# Designing a minibinder for a tail assembly chaperone

The target is a tail assembly chaperone from Microbacteriaceae, possibly a single domain of it.

Target sequence: MATTRTTKTATPPEKPRFIVVEYNLHYRTNAGEEIVFNLDVPSGVMEKVAGGDQGEAEMFSAILQGMGDEHTLDQWRKLGFLSEGFPVVMRFFEEFAKLTEASVGESQRSSV

Starting binder sequence: SKLHETMKKVEFFMAILAALRVMVDDMIAAMPDATKEDLEELSRAFLRPHEHLYRIVKKYSRDPKDKEEADRLKREFLEIIRRKLEEFQ

Modelled complex:
């Protein structure tokens, strides 16, 4: 009952390390676990993070904390930074930026 | 208005660009034995989010310093990668 917007996507998350479904970035760890990051960052979280001190991993952590994703943050912190943690952060911001760009103002030029 | 919401996001996107640039330094320092393929993958991992964020900044920022800063961060990144790749023949 706690699942908010579960649409049944037929795509199996088997082979790709990263799968994006709607506003969720799914990552399969080297240990075989799955972590799900919410790409729909609230505007209030974005404003707070933009105005604070900026450390590279601290910014990502602050976003997850601001979203209330403490469990997800704990999962990410267990990852080896070089092999998994950094690629996750880069992909998170890539997918976030893509979704933002598509929604903000390219509709007239990109898709008609 | 939606335009004012977009401008606030520009500040956030500039913060992301700066954080990504700093993270690249940490990655390079952590990879003294990086292969050419590792560096190429790092380059793609940085450039993809940067390209999207740069377009947003370029289109919606009202501060010309934002575009200049985004360009500077990209140049610095590319120079670091270029120097590391020169270590591979």
């Amino acid at each position: 009952m706690a699942t908010t917007r579960t649409t049944k996507t037929a795509t199996p998350p088997e082979k790709p390390r990263f799968i994006v479904v709607e506003y969720n970035l799914h990552y399969r760890t080297n240990a075989g676990e799955e972590i799900v990051f919410n790409l729909d960052v609230p505007s209030g979280v974005m404003e707070k993070v933009a105005g604070g001190d900026q450390g590279e991993a601290e910014m990502f952590s602050a976003i997850l904390q601001g979203m209330g994703d403490e469990h997800t943050l704990d999962q990410w912190r267990k990852l080896g930074f070089l092999s998994e943690g950094f690629p996750v952060v880069m992909r998170f911001f890539e997918e976030f930026a893509k979704l933002t760009e598509a929604s903000v103002g390219e509709s007239q030029r990109s898709s008609v | 208005s939606k335009l004012h919401e977009t401008m606030k996001k520009v500040e956030f996107f500039m913060a992301i660009l700066a954080a990504l640039r700093v993270m690249v330094d940490d990655m390079i320092a952590a990879m003294p034995d990086a292969t050419k393929e590792d560096l190429e993958e790092l380059s793609r991992a940085f450039l993809r989010p940067h390209e999207h964020l740069y377009r947003i900044v370029k289109k919606y920022s009202r501060d010309p310093k934002d575009k200049e800063e985004a360009d500077r961060l990209k140049r610095e990144f590319l120079e670091i990668i270029r120097r590391k790749l020169e270590e591979f023949q």

All structures and changes in binding described here are computational predictions, not experimental observations.

## Binder position 23 and the second helix

The first mutant, M23F+Y60W, was predicted to diminish binding relative to the starting design. Met23, on the binder's first helix, had lain against target Glu56, Phe81, Phe86 and Val89, while Tyr60, on its second helix, had touched target Val104. With bulkier side chains at both sites, the complex could not be modelled reliably, and neither substitution could be singled out. The starting design remained the current lead.

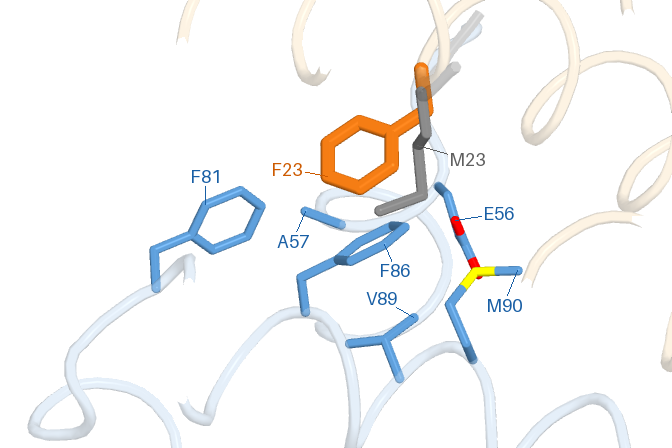
M23F near target Glu56, Phe81, Phe86 and Val89, with the old side chain in gray, the new one in orange and target residues in blue. The close-ups each come from a single predicted structure, whose polar contacts are dashed; a bond that most other predictions lack is treated as absent in the text.

I56Q was also expected to be a weaker binder and was set aside. Ile56, on the second helix, had packed against target Thr100 and Glu101. The mutant had no trustworthy placement on the target, but a polar amide may have been a poor replacement for a branched hydrocarbon in that contact.

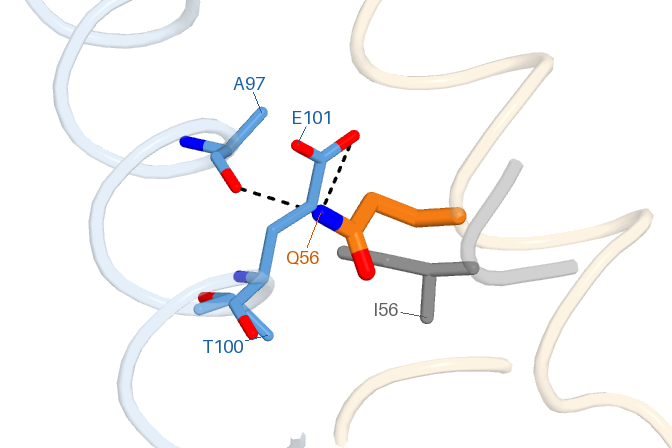
I56Q with target Ala97, Thr100 and Glu101.

M23F alone was predicted to diminish binding, again without a dependable bound structure. This substitution was therefore unfavorable even without Y60W, and the starting design stayed. Methionine can bend to fit among neighbors such as target Phe81 and Phe86, which a rigid ring may have been unable to do.

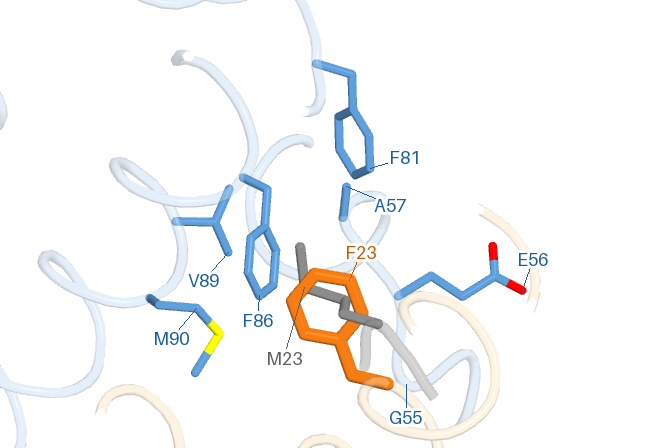
M23F among target Glu56, Phe81, Phe86, Val89 and Met90.

## Between target Ala50 and Met90

A18V+A45S was predicted to boost binding greatly and became the current lead. Ala18, on the first helix, had only grazed target Gln54, and Val18 made no consistent target contact. Ser45, on the second helix, rested against target Met90 as alanine had.

Other contacts shifted more. Binder Glu11 reached target Ala50 and binder Val24 reached target Phe86, while binder Met31 left target Leu82. Binder Asp26 also lost contact with target Glu56, separating two negative charges. A small repositioning that eased this repulsion could explain the gain, but neither substitution was tested alone.

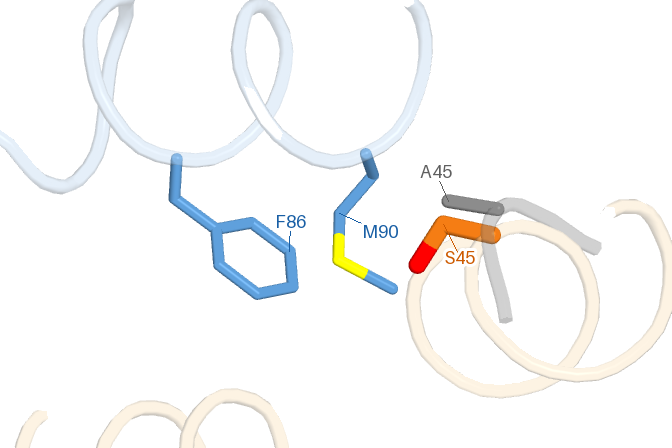
A45S beside target Phe86 and Met90.

E11K+V22I was expected to be a much weaker binder than the new lead and was dropped. On the first helix, Glu11 had packed against target Ala50 and Val22 against target Glu56. Lys11 scarcely reached Ala50, and Ile22 only brushed target Gln54. Binder Phe12, Ile16 and Leu20 also lost their respective contacts with target Met59, Phe96 and Phe93, despite some new contacts elsewhere. The charge reversal, the added bulk or both may have unsettled the helix's hydrophobic face.

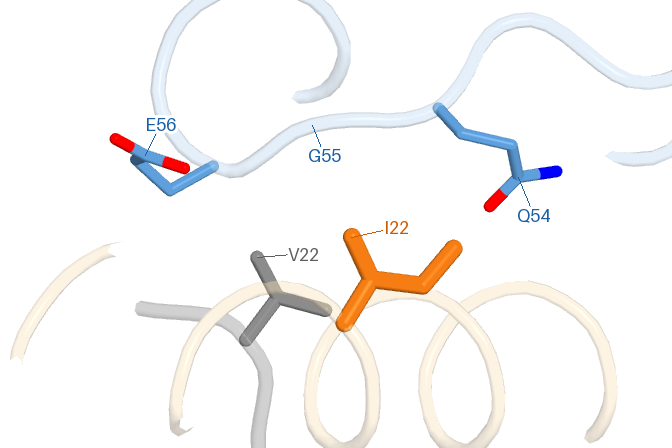
V22I near target Gln54, Gly55 and Glu56.

M23W was predicted to diminish binding and was not kept. Tryptophan retained methionine's contacts with target Glu56, Ala57 and Val89 and added Met90, but gave up Phe81 and Phe86. Binder Phe46 picked up target Phe86, while binder Phe12 and Ile16 lost some of their packing. The large indole apparently could not settle where methionine had.

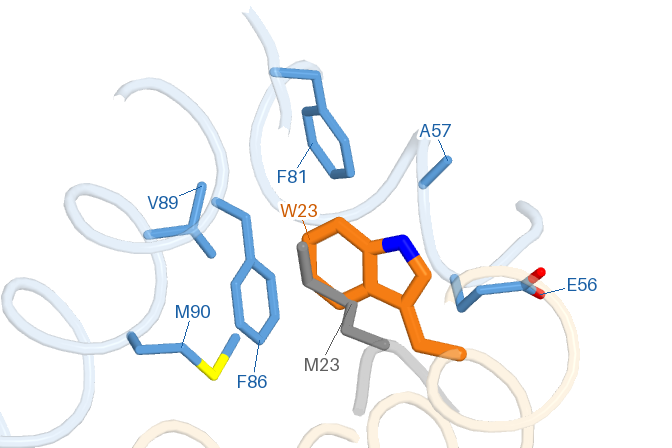
M23W with target Glu56, Ala57, Phe81, Phe86, Val89 and Met90.

For M27E, the prediction was sharply diminished binding, so the lead was unchanged. Met27, on the first helix, had covered a hydrophobic patch formed by target Phe81, Leu82 and Phe86. No reliable complex emerged, but a carboxylate there would probably have to shed water without gaining a polar partner.

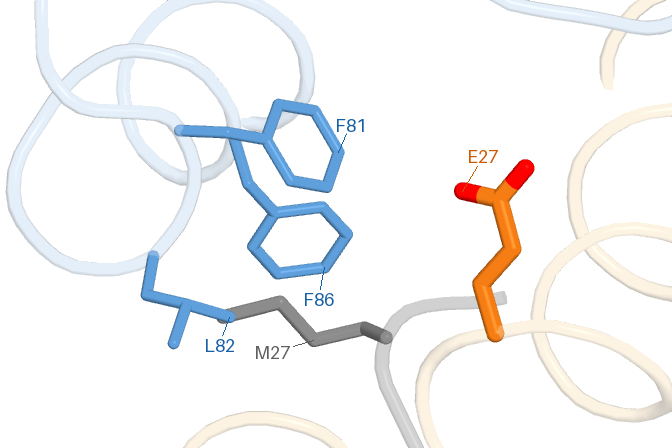
M27E, overlaid on the earlier design's pose, with target Phe81, Leu82 and Phe86.

M23F, now made in the A18V+A45S background, was expected to be a far weaker binder and was again discarded. This time its contacts could be examined: phenylalanine touched target Glu56, Phe81 and Phe86 but missed Ala57 and Val89. Binder Ile16 also lost target Phe96, and binder Ala19 lost target Met59. Together with M23W, this suggested that the site suited a slender, flexible chain better than a ring.

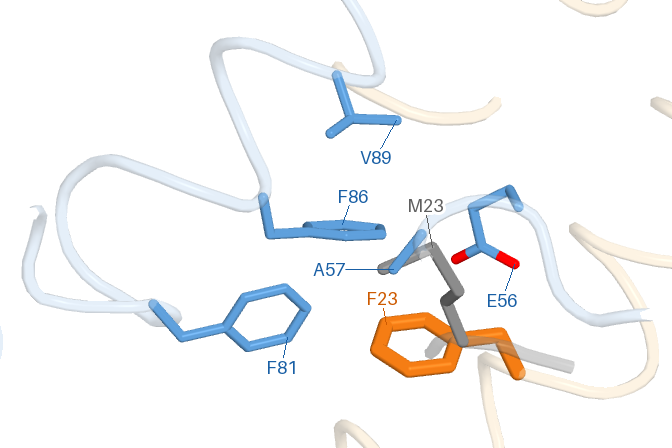
M23F with target Glu56, Ala57, Phe81, Phe86 and Val89.

## The surface around target Phe96

F12V+F46W was predicted to diminish binding substantially and was not carried forward. Phe12, on the first helix, had filled a pocket lined by target Met46, Val49, Ala50, Met59, Ile63 and Phe96. Valine reached only Met46 and Ala50. On the second helix, binder Phe46 had hardly met target Met90, whereas Trp46 packed against target Phe86. The underfilled pocket was a plausible cause, although the pair could not establish that.

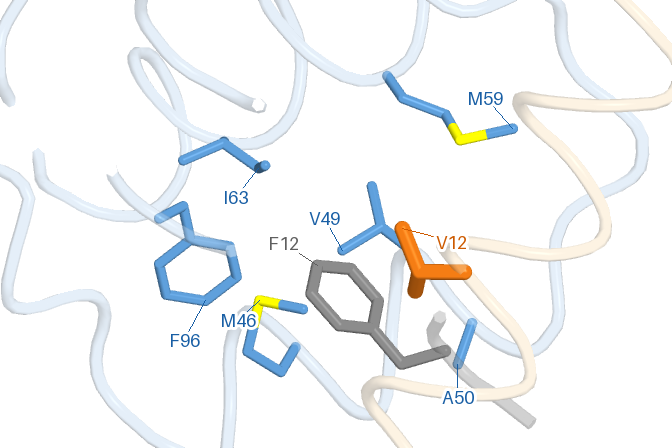
F12V among target Met46, Val49, Ala50, Met59, Ile63 and Phe96.

The single mutant F12I was likewise expected to be a much weaker binder, leaving the lead in place. Like valine, isoleucine touched only target Met46 and Ala50. Hydrophobicity alone was evidently insufficient: both side chains branch close to the backbone and seemed to lack the reach of the phenyl ring.

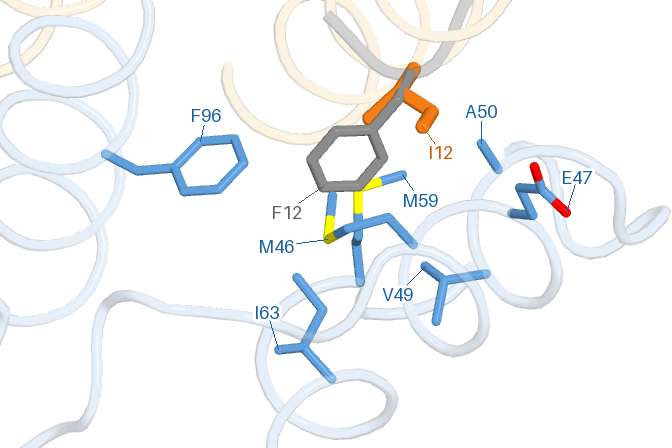
F12I with target Met46, Val49, Ala50, Met59, Ile63 and Phe96.

A large loss of binding was predicted for F13H+M31F, which was also left behind. Phe13, on the first helix, had lain against target Phe96 and Thr100, while Met31, in a binder loop, had no persistent target contact. The mutant could not be placed with confidence. A more polar ring at position 13 may have suited Phe96 poorly, though the loop substitution could also have contributed.

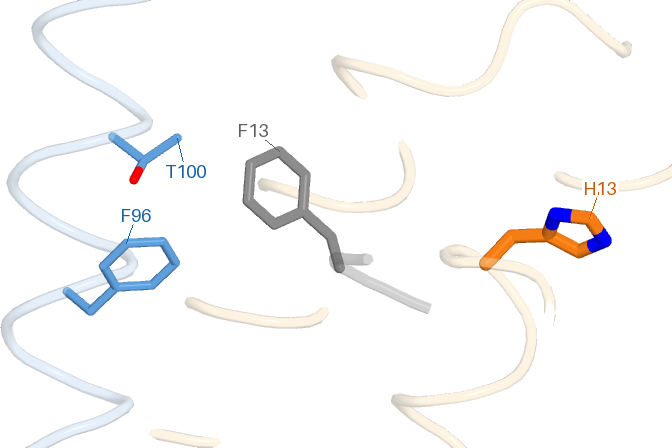
F13H, overlaid on the earlier design's pose, with target Phe96 and Thr100.

## The Phe81 patch and the edges of the interface

M27F was predicted to diminish binding and was not adopted. Phenylalanine touched the same target residues as methionine, Phe81, Leu82 and Phe86, but binder Met23 lost Phe81 and binder Val24 lost Phe86. The ring may have crowded out its neighbors. New hydrogen bonds from binder Lys59 and Tyr60 to target Gln108 apparently did not compensate.

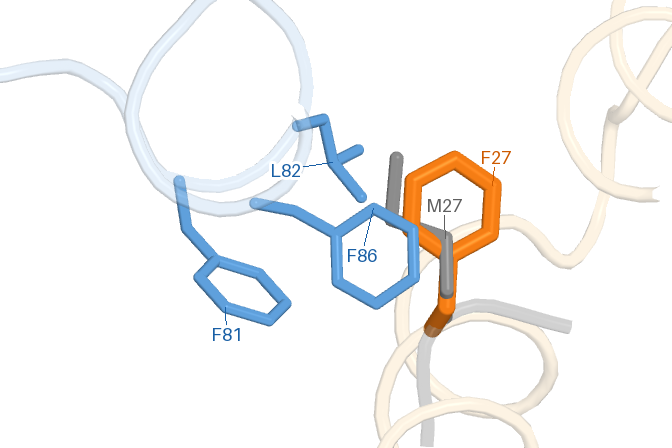
M27F against target Phe81, Leu82 and Phe86.

V22R was expected to be a weaker binder, so the lead stood. Valine had rested against target Glu56, and although arginine could in principle form a salt bridge there, it made no lasting target contact. Binder Glu11 also lost target Ala50, and binder Phe12 lost target Met59. Placing an opposite charge nearby had not been enough to create an interaction.

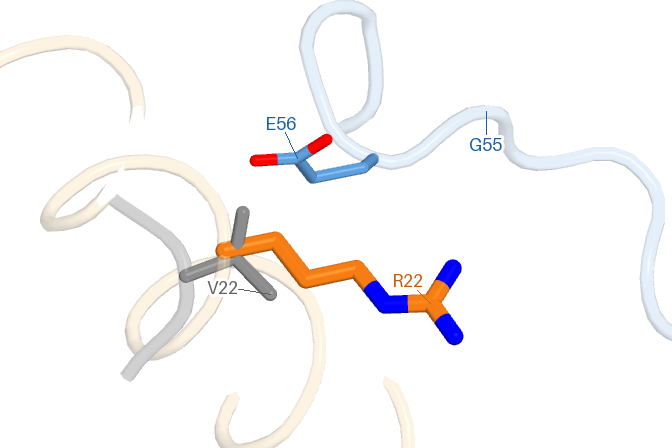
V22R near target Gly55 and Glu56.

D38E was predicted to boost binding and joined A18V+A45S in the current lead. Neither aspartate nor glutamate at this second-helix position touched the target consistently. Binder Phe12 and Ile16 even lost target Met59, and binder Glu11 lost target Ala50, so the contacts did not explain the gain. Glutamate generally favors helices more than aspartate does, which might have steadied the binder.

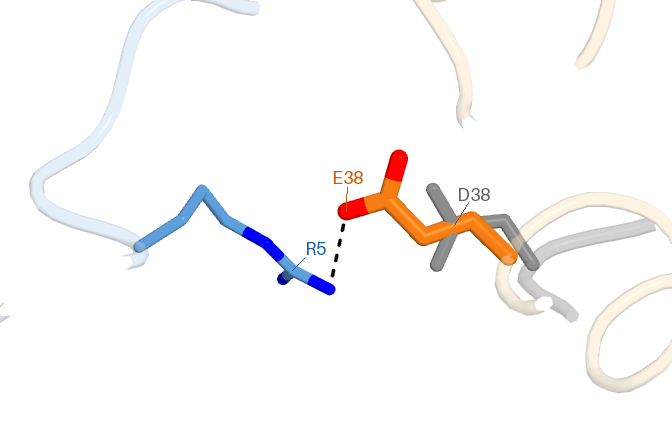
D38E with target Arg5.

Repeated in this lead, M27E was again expected to be a far weaker binder and was discarded. Glutamate kept target Phe81 but lost Leu82 and Phe86, consistent with a charge being poorly accommodated on a nonpolar patch. A salt bridge gained between binder Lys8 and target Glu47 did not appear to offset this.

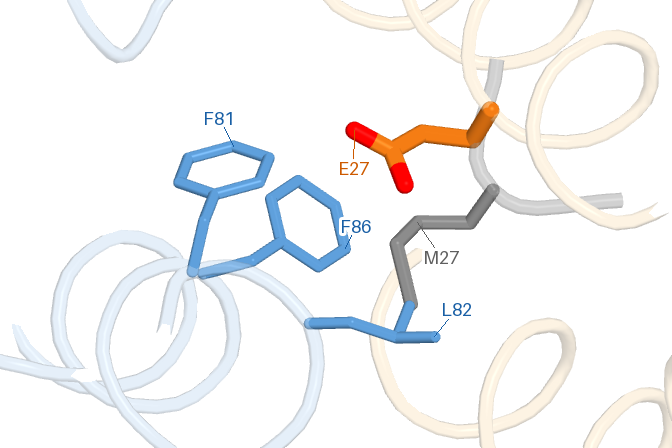
M27E with target Phe81, Leu82 and Phe86.

Y60M was predicted to boost binding and was carried into the lead. Methionine packed against target Val104, as tyrosine had. On the first helix, binder Phe12 exchanged target Ala50 for Met59, binder Ala15 also reached Met59, and binder Glu11 regained Ala50. A flexible nonpolar chain may have let the binder settle more comfortably, although the local contact alone did not show why.

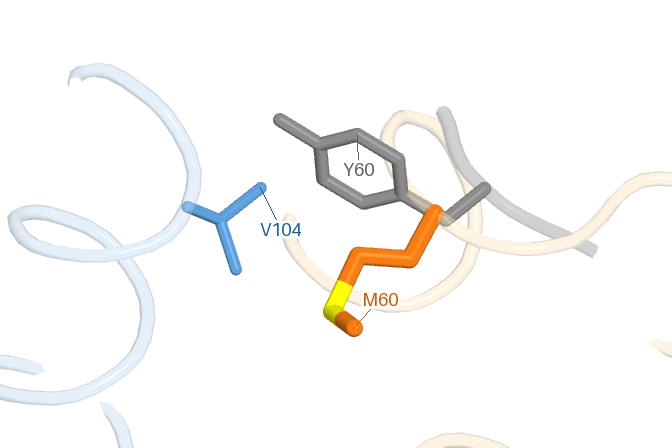
Y60M beside target Val104.

V22G was expected to be a stronger binder still and became the current lead. By this stage Val22 only skimmed target Glu56, as did glycine, so little packing was sacrificed. Farther along the helix, binder Lys9 gained a hydrogen bond to target Ser43. Glycine usually destabilizes helices, but removing the side chain may have allowed a useful adjustment, in keeping with the poorer predictions for the mutants carrying isoleucine or arginine here.

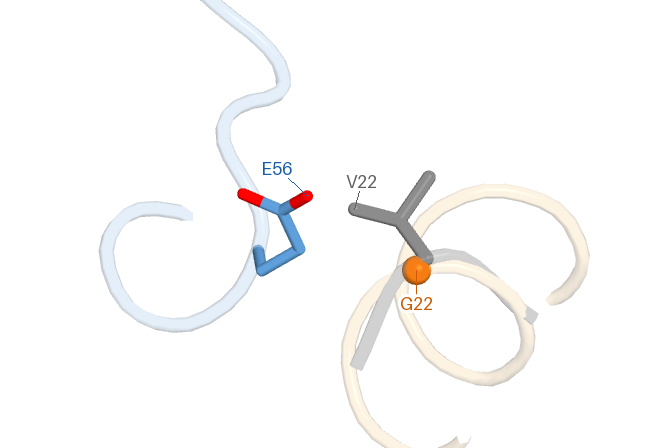
V22G near target Glu56.

## What the target wants from a binder

The best design overall was A18V+V22G+D38E+A45S+Y60M. It had a confidently modelled interface and was expected to be a much stronger binder than the starting design.

Final binder sequence: SKLHETMKKVEFFMAILVALRGMVDDMIAAMPDATKEELEELSRSFLRPHEHLYRIVKKMSRDPKDKEEADRLKREFLEIIRRKLEEFQ

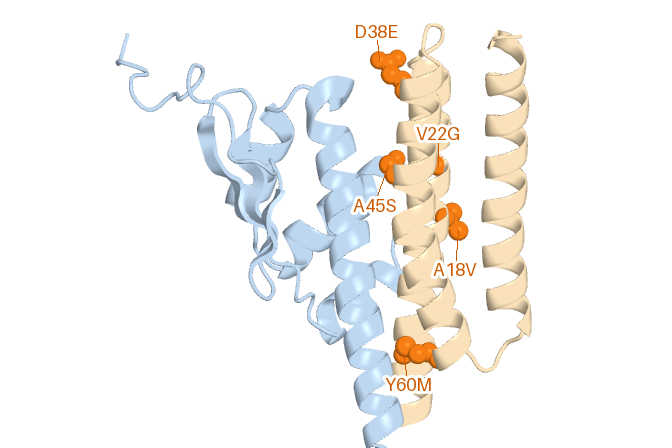
The final complex, with the target in pale blue, the binder in pale orange and side chains that differ from the start as orange spheres.

The predictions favored keeping the hydrophobic face of the binder's first helix intact. Position 12 called for a large ring such as phenylalanine to reach target Val49, Ile63 and Phe96. Positions 23 and 27 preferred flexible methionines against the patch of target Phe81, Leu82, Phe86 and Val89. Binder Phe13, Ile16 and Leu20 covered target Phe96, Phe93 and Met90 in between, though none was varied alone.

On the second helix, the predictions favored isoleucine at position 56, against target Thr100 and Glu101, and methionine at position 60, against target Val104. Binder Arg48 formed a salt bridge with target Glu94, and binder Arg55 and His52 made polar contacts with target Glu101, but their contributions were untested. At the margins, the preferred choices were glycine at 22, glutamate at 38, and Val18 with Ser45 as a pair.

The changes to avoid, by these predictions, were smaller branched side chains at position 12, aromatic rings at 23 or 27, a negative charge at 27, glutamine at 56 and a long charged side chain at 22.